Variants of a nanobody against pyridoxine/pyridoxamine 5'-phosphate oxidase

The target was pyridoxine/pyridoxamine 5'-phosphate oxidase from Nocardioides sp.

Target sequence: MGHLDLAALREEYARAGLDEADLAPDPIAMFDRWMGEAHDAIRHDANAMVLSTVGPDLAPSSRMLLLKGVAEDGFVFFTNTASLKGHELAANPRCSLLFPWHPLERQVRVDGVAAPLPRADVEAYFASRPRASQLGAWASHQSEVVSGRAELEAAYAAAEVRYPDQVPTPEEWGGYVVRPEVVEFWQGRTGRLHDRLRYRRTPGGWVTERLAP

Starting nanobody, numbered sequentially along the chain: QVQLVESGGGLVQAGGSLRLSCAASGRNSRFLTMGWFRRAPGKEREFVATIRRDDGYTFYTDSVKGRFTISRDHAKNTVSLQMNSLRPEDTAVYYCAATKADIWSPQEKYYRYWGQGTRVTVSA

Structure prediction before any mutation:
């Protein structure tokens, strides 16, 4: 796409809307279609999402993450499992993901249950990352206070010396798959009465429902 | 509908070279992260190489590092695999694979779109 006109794309999607006949057989397939359209329109960080978790005091917390995979069993991301979000997911695996695709007047909301990825999958993904990213994982501890950038650079240099060849996956570097139970696709329309179509998991698969705006 | 079509397979002697190509077409096909997997006779399909859409970062399985080069031509919307110094153990059906977004992994389960495969046979 050589020249991107966001206003024209926004109008095109809002004019087309979202009808029940447009839905894929399951929400993963539908998400994949919308993710592709978001990439065409947004170019950067279309895979950015808000993860919401619930702590032991029932207080919600949220943060931005990048979606790293969409597999048959759900939505995949990687994070420091010793972080606040990691502790909250260990105590309560129920969570939500929100994809805010504002330039297209779209949103996707995923309500589901997080489970740790198998360690082998985490290690395979970590091994595929650029070496600088791997060393960075050893040099930093998410959410910890450091004395300044010089401390991070020193830790990076120490890791580089410690691991001259392969960089092993740090124990706290982990991943989760969010198994969806409800997935809602929201499409703004020109005018009023925006489309809200959701998939809800049932024992036999998925049912689809239109919601009032 | 995204469609992937491989070409360039064939029979080659050990030590030789082949260049595989995969053309992507269809709606939103220009924004794919693309890669190659292969299935040797009697084995499970395995990762070979991938090239990340946004920055061109490449990753290879260990057994092909230094011999295979993956590249992408954005204008033609193709991904290629230059295979040099071929060995009999490189004999396999090679599959082009793709996923939408900047999401990639050496793990097969993250790739949503697949070609039909092209056969490469490396004779001793």
């Amino acid at each position: 796409m050589g020249h991107l006109d966001l206003a024209a794309l926004r109008e095109e999607y809002a004019r087309a809307g979202l009808d029940e006949a447009d839905l894929a057989p399951d929400p993963i397939a539908m998400f994949d279609r919308w993710m592709g359209e978001a990439h065409d329109a947004i170019r950067h960080d279309a895979n950015a999402m808000v993860l919401s978790t619930v702590g032991p005091d029932l207080a919600p917390s949220s943060r931005m993450l990048l979606l790293k995979g969409v597999a048959e069993d759900g939505f995949v991301f990687f994070t420091n499992t010793a972080s606040l979000k990691g502790h909250e997911l260990a105590a309560n695996p129920r969570c939500s993901l929100l994809f805010p695709w504002h330039p297209l007047e779209r949103q996707v909301r995923v309500d589901g249950v997080a489970a740790p990825l198998p360690r082998a999958d985490v290690e395979a993904y970590f091994a595929s990352r650029p070496r600088a990213s791997q060393l960075g994982a050893w040099a930093s501890h998410q959410s910890e206070v450091v004395s300044g950038r010089a401390e991070l650079e020193a830790a990076y240099a120490a890791a580089e010396v410690r691991y001259p060849d392969q960089v092993p996956t740090p124990e706290e570097w982990g991943g989760y798959v969010v198994r969806p139970e409800v997935v809602e696709f929201w499409q703004g329309r020109t005018g009023r009465l925006h489309d809200r179509l959701r998939y809800r998991r049932t024992p036999g698969g998925w049912v689809t429902e239109r919601l009032a705006p | 509908q995204v469609q992937l079509v491989e070409s360039g397979g064939g029979l080659v002697q050990a030590g030789g070279s082949l260049r595989l190509s995969c053309a992507a077409s269809g709606r939103n096909s220009r924004f794919l992260t693309m890669g190659w997997f292969r299935r040797a006779p009697g084995k499970e399909r395995e990762f070979v190489a991938t090239i990340r859409r946004d920055d061109g970062y490449t990753f290879y399985t260990d057994s092909v590092k230094g011999r295979f080069t993956i590249s992408r031509d954005h204008a033609k919307n193709t991904v290629s695999l230059q295979m040099n110094s071929l060995r009999p153990e490189d004999t396999a059906v090679y599959y082009c694979a793709a996923t939408k977004a900047d999401i990639w992994s050496p793990q097969e389960k993250y790739y949503r779109y697949w070609g039909q495969g092209t056969r490469v046979t490396v004779s001793a």

All structures and binding effects here were predicted rather than measured, so experiments might show something different.

The first mutant put asparagine in place of Tyr57, in the nanobody's CDR2 loop. The tyrosine hydrogen-bonded to the backbone of target Ser128 and rested against Pro130. The mutant ranked about level with the start, which remained the running best. Asparagine only grazed Pro130, but binder Trp104 gained a backbone hydrogen bond to Ser128 and binder Tyr113 met target Asp32, perhaps offsetting the loss.

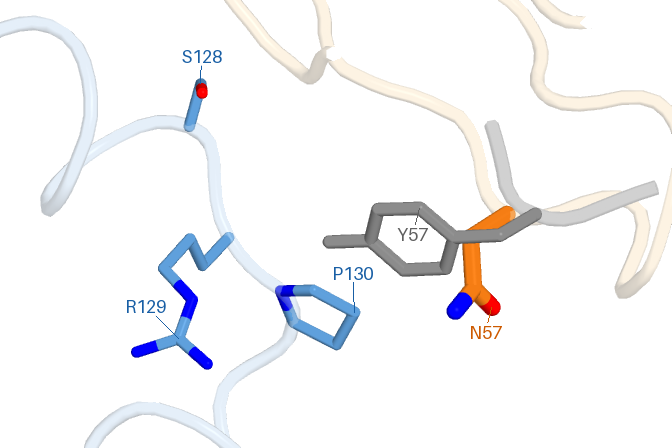
Asparagine (orange) in place of Tyr57 (gray), with target Ser128, Arg129 and Pro130 in blue. Dashes in these pictures mark polar contacts in a single prediction; the description keeps to bonds found in a majority of the models.

Next came tryptophan in place of the same Tyr57, beside target Ser128 and Pro130. This was predicted to weaken binding. The nanobody could not be placed reliably, leaving no contacts to explain why.

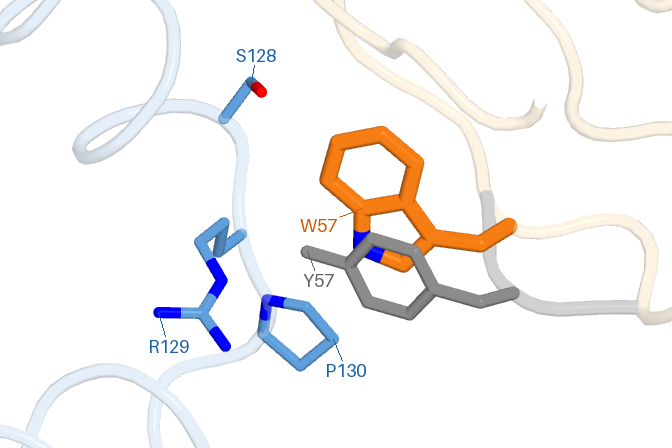
Tryptophan in place of Tyr57, with target Ser128, Arg129 and Pro130.

Also in CDR2, tyrosine went in place of Asp54, which only brushed target Arg43. The mutant came out far behind in the prediction. No dependable binding arrangement emerged; possibly the loop's shape relied on the small, charged aspartate.

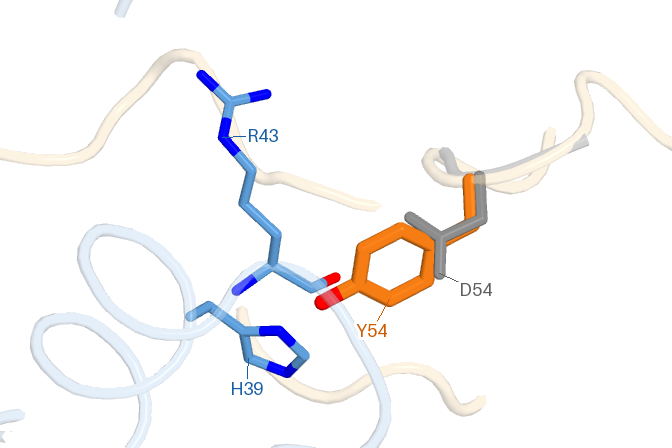
Tyrosine in place of Asp54, overlaid on the earlier pose, with target His39 and Arg43.

In CDR3, proline went in place of Trp104, which lay against target Ser128. This edit was predicted to stabilize the complex, and the mutant became the running best. Proline kept that contact while the nanobody shifted and its Arg52 formed hydrogen bonds with Ser128. Binder Phe31 and Arg53 let go of target His39, and binder Tyr57 left Pro130. The compact, rigid proline may have steadied the loop and made room for Arg52.

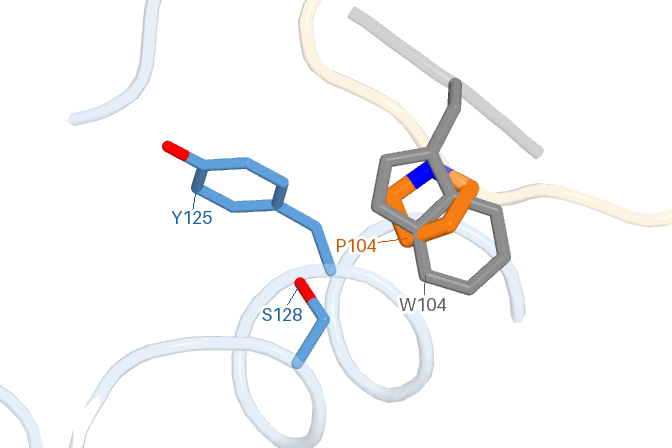
Proline in place of Trp104, with the old binder overlaid on the new pose beside target Tyr125 and Ser128.

On that background, tyrosine went in place of Asn28, a CDR1 residue hydrogen-bonded to the backbone of target Arg33. The mutant ranked lower. Tyrosine leaned on target Arg33 and Glu37 and hydrogen-bonded to the latter, which apparently did not make up for the lost bond to the helix backbone.

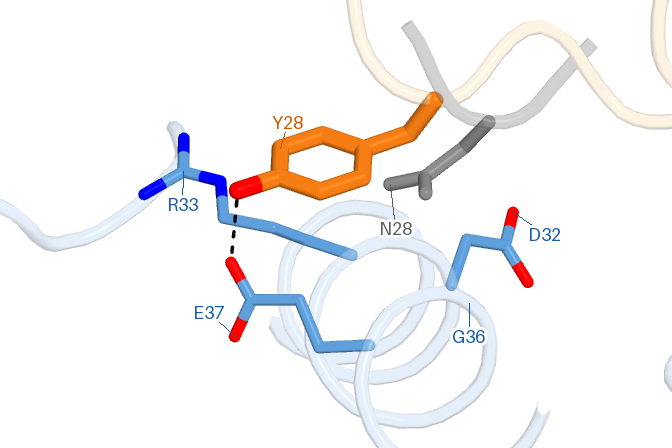
Tyrosine in place of Asn28, with target Asp32, Arg33, Gly36 and Glu37.

The next mutant had glutamate in place of Ser105, a CDR3 residue with no lasting hold on the target. It was predicted to destabilize the complex greatly, and gave no trustworthy pose. Repulsion from nearby target Asp121 was one possible cause.

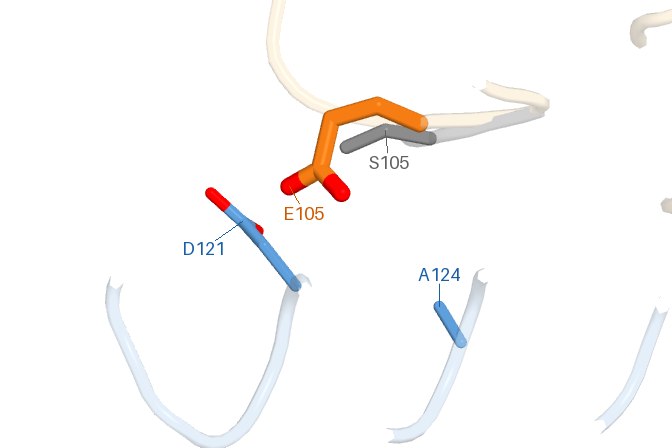
Glutamate in place of Ser105, overlaid on the earlier pose, with target Asp121 and Ala124.

Alanine was then tried in place of Tyr57, which by now rested on target Ser128. This mutant came out behind in the prediction. Alanine made no consistent contact and the nanobody shifted. Its Phe31 and Lys100 gained contacts, but its Arg52 lost part of its hold on Ser128, and its Lys109 lost a backbone hydrogen bond with target Glu72. A methyl group may have been too little to support the earlier arrangement.

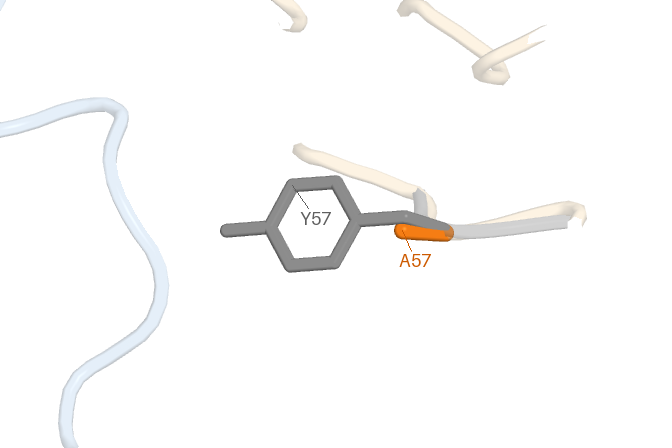
Alanine in place of Tyr57, with the old binder overlaid on the new pose.

Back in CDR3, leucine went in place of Asp102, whose backbone hydrogen-bonded to that of target Lys68. The edit was predicted to weaken binding. Leucine touched target Asn47 instead, while binder Arg52 and Pro104 no longer pressed against Ser128, and binder Lys109 lost its bond with Glu72. Aspartate probably suited the neighboring lysine better and helped position the loop.

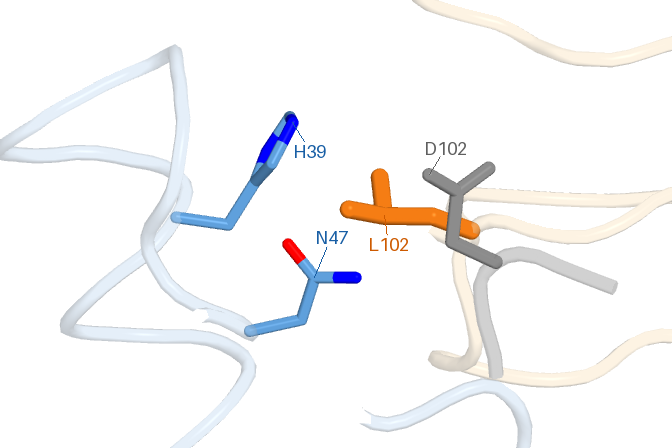
Leucine in place of Asp102, with the old binder overlaid on the new pose beside target His39 and Asn47.

In the same loop, tyrosine went in place of Lys100, which scarcely reached target Asp32. The mutant ranked higher and took over as the running best. The ring settled on target Met35 and Gly36, plausibly because glycine leaves an open patch on a helix that a flat ring can cover. The pose shifted too: binder Asn28 and Leu32 met target Glu37 and His39, respectively, and binder Tyr57 bonded to the Ser128 backbone as Arg52 withdrew.

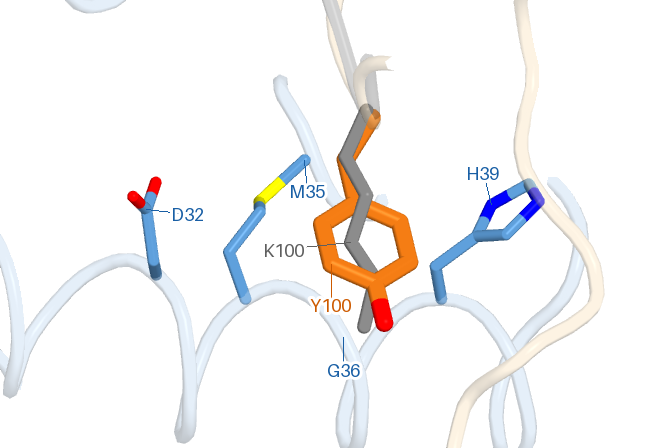
Tyrosine in place of Lys100, with the old binder overlaid on the new pose beside target Asp32, Met35, Gly36 and His39.

With Pro104 and Tyr100 carried forward, tryptophan was again put in place of Tyr57. Here the tyrosine bonded to the backbone of target Ser128 and Arg129 and lay along Arg129 and Pro130. Predicted binding was essentially unchanged, and the edit was not kept. Tryptophan preserved the packing and the bond to Ser128. Since it had done harm earlier, its effect seemed to depend on the surrounding design.

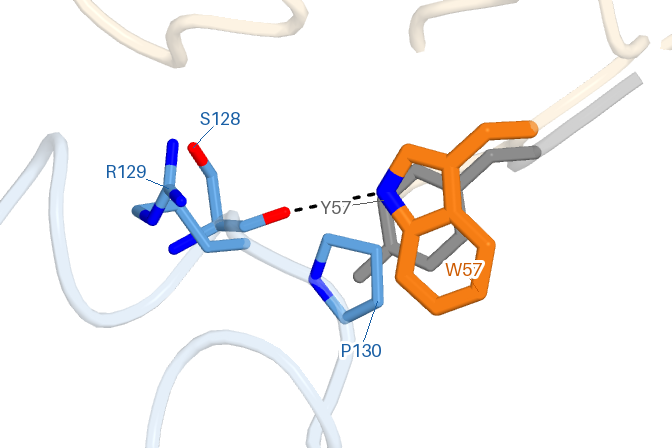
Tryptophan in place of Tyr57, beside target Ser128, Arg129 and Pro130.

Then came leucine in place of Ala101, a CDR3 residue that just skimmed target Lys68 and Gly69. This was predicted to strengthen binding greatly, making it the running best. Leucine reached target Met35, Leu67, Lys68, Gly69 and Val70, and probably filled a largely nonpolar hollow between helix and strand that alanine was too short to occupy. As the nanobody shifted, its Arg52 and Pro104 engaged Ser128 and its Ile103 met Gly69, although its Tyr57 and Phe59 gave up contacts.

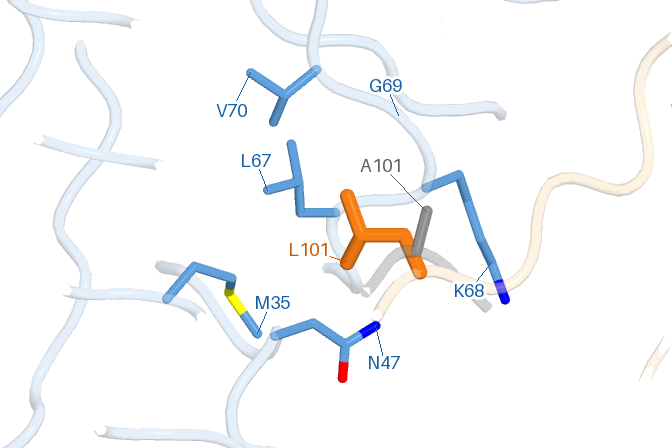
Leucine in place of Ala101, with target Met35, Asn47 and Leu67 through Val70.

In CDR1, asparagine went in place of Arg30, whose backbone hydrogen-bonded to target His39. The ranking hardly moved, and the running best stood. Asparagine made the same bond, so the side chain likely mattered little.

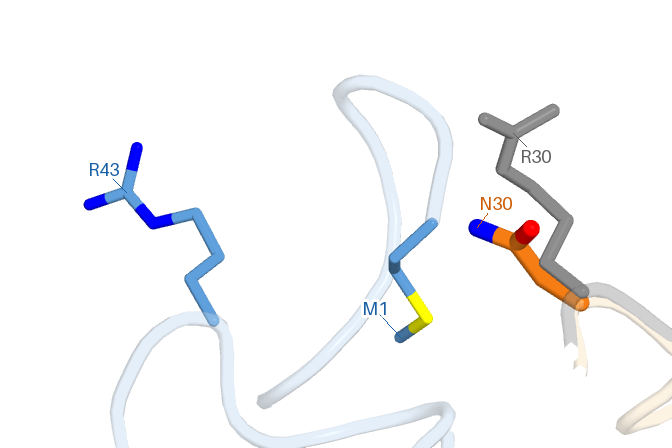
Asparagine in place of Arg30, with target Met1 and Arg43.

Another mutant carried glutamate in place of Asp55, a CDR2 residue in faint contact with target Pro130. It ranked lower. Glutamate found no steady partner, binder Tyr57 moved from target Ser128 to Pro130, and binder Phe59 met Ser128. With the charge unchanged, the extra length may have disturbed the loop.

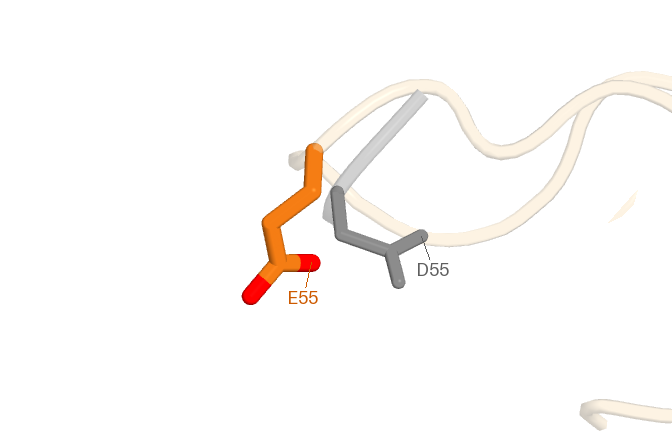
Glutamate in place of Asp55, with the old binder overlaid on the new pose.

Histidine then went in place of Tyr57, which in the running best sat against target Ser128. The edit was predicted to destabilize the complex. Histidine bonded to the Ser128 backbone and touched Pro130, and other contacts appeared elsewhere, but binder Arg52 lost its bond to Ser128 and binder Ile103 left target Gly69. These mixed changes did not clearly explain the result.

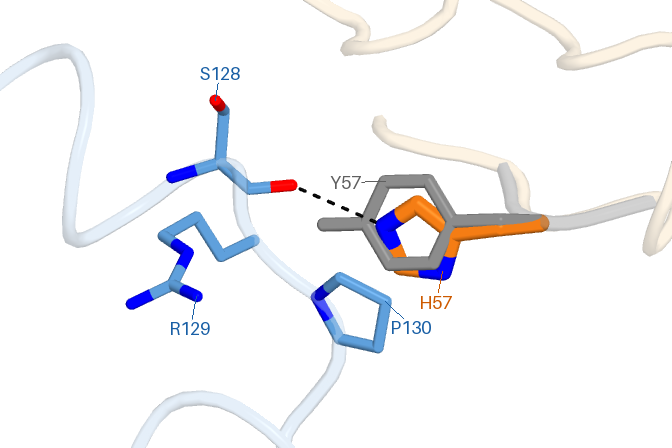
Histidine in place of Tyr57, with the old binder overlaid on the new pose beside target Ser128, Arg129 and Pro130.

Serine was put in place of Tyr100, the CDR3 ring now covering target Gly36 and His39. The mutant came out behind in the prediction. Serine touched only His39, and binder Pro104 lost contact with target Ser128. This supported the idea that a broad ring suited the surface over Gly36 better than either serine or lysine.

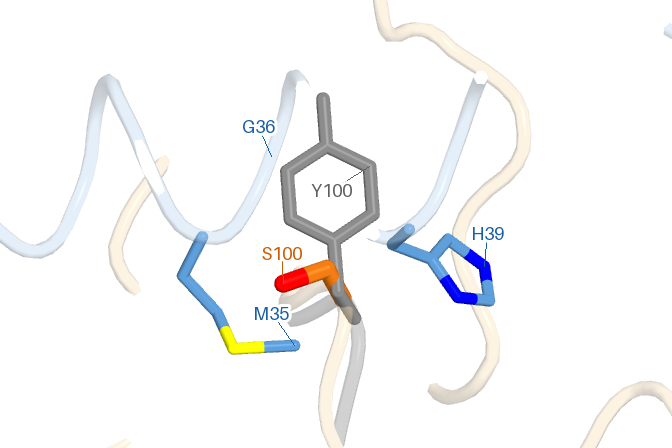
Serine in place of Tyr100, with target Met35, Gly36 and His39.

The best design overall combined tyrosine in place of Lys100, leucine in place of Ala101 and proline in place of Trp104. It ranked far higher than the start, and its interface was predicted with confidence.

Final sequence: QVQLVESGGGLVQAGGSLRLSCAASGRNSRFLTMGWFRRAPGKEREFVATIRRDDGYTFYTDSVKGRFTISRDHAKNTVSLQMNSLRPEDTAVYYCAATYLDIPSPQEKYYRYWGQGTRVTVSA

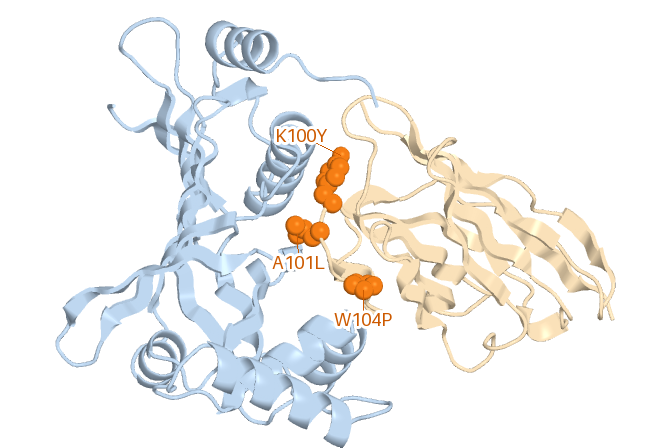
The whole final complex, with the target pale blue, the nanobody pale orange and side chains that differ from the start as orange spheres.

So what did this target want from a binder? Above all, the predictions favored a CDR3 that fitted against its helix and strand: a hydrophobic side chain such as leucine at binder position 101, between target Met35 and Leu67 through Val70; a ring such as tyrosine at 100, over target Gly36 and His39; and a compact proline at 104, beside target Ser128. Binder Ile103 and Tyr110 extended the packing across the strands. Around this core, the modelled complex paired opposite charges, with binder Asp102 meeting target Lys68, and binder Arg27, Lys109 and Arg112 meeting acidic target residues.

The predictions also favored keeping the binder's short polar residues Asn28, Asp54, Asp55, Asp102 and Ser105. Tyrosine at 54 and glutamate at 105 were the edits most to avoid, even though the original residues hardly touched the target. At binder position 57, nothing tried beat tyrosine: asparagine matched it in the starting design, tryptophan matched it in only one of two settings, and alanine and histidine ranked lower.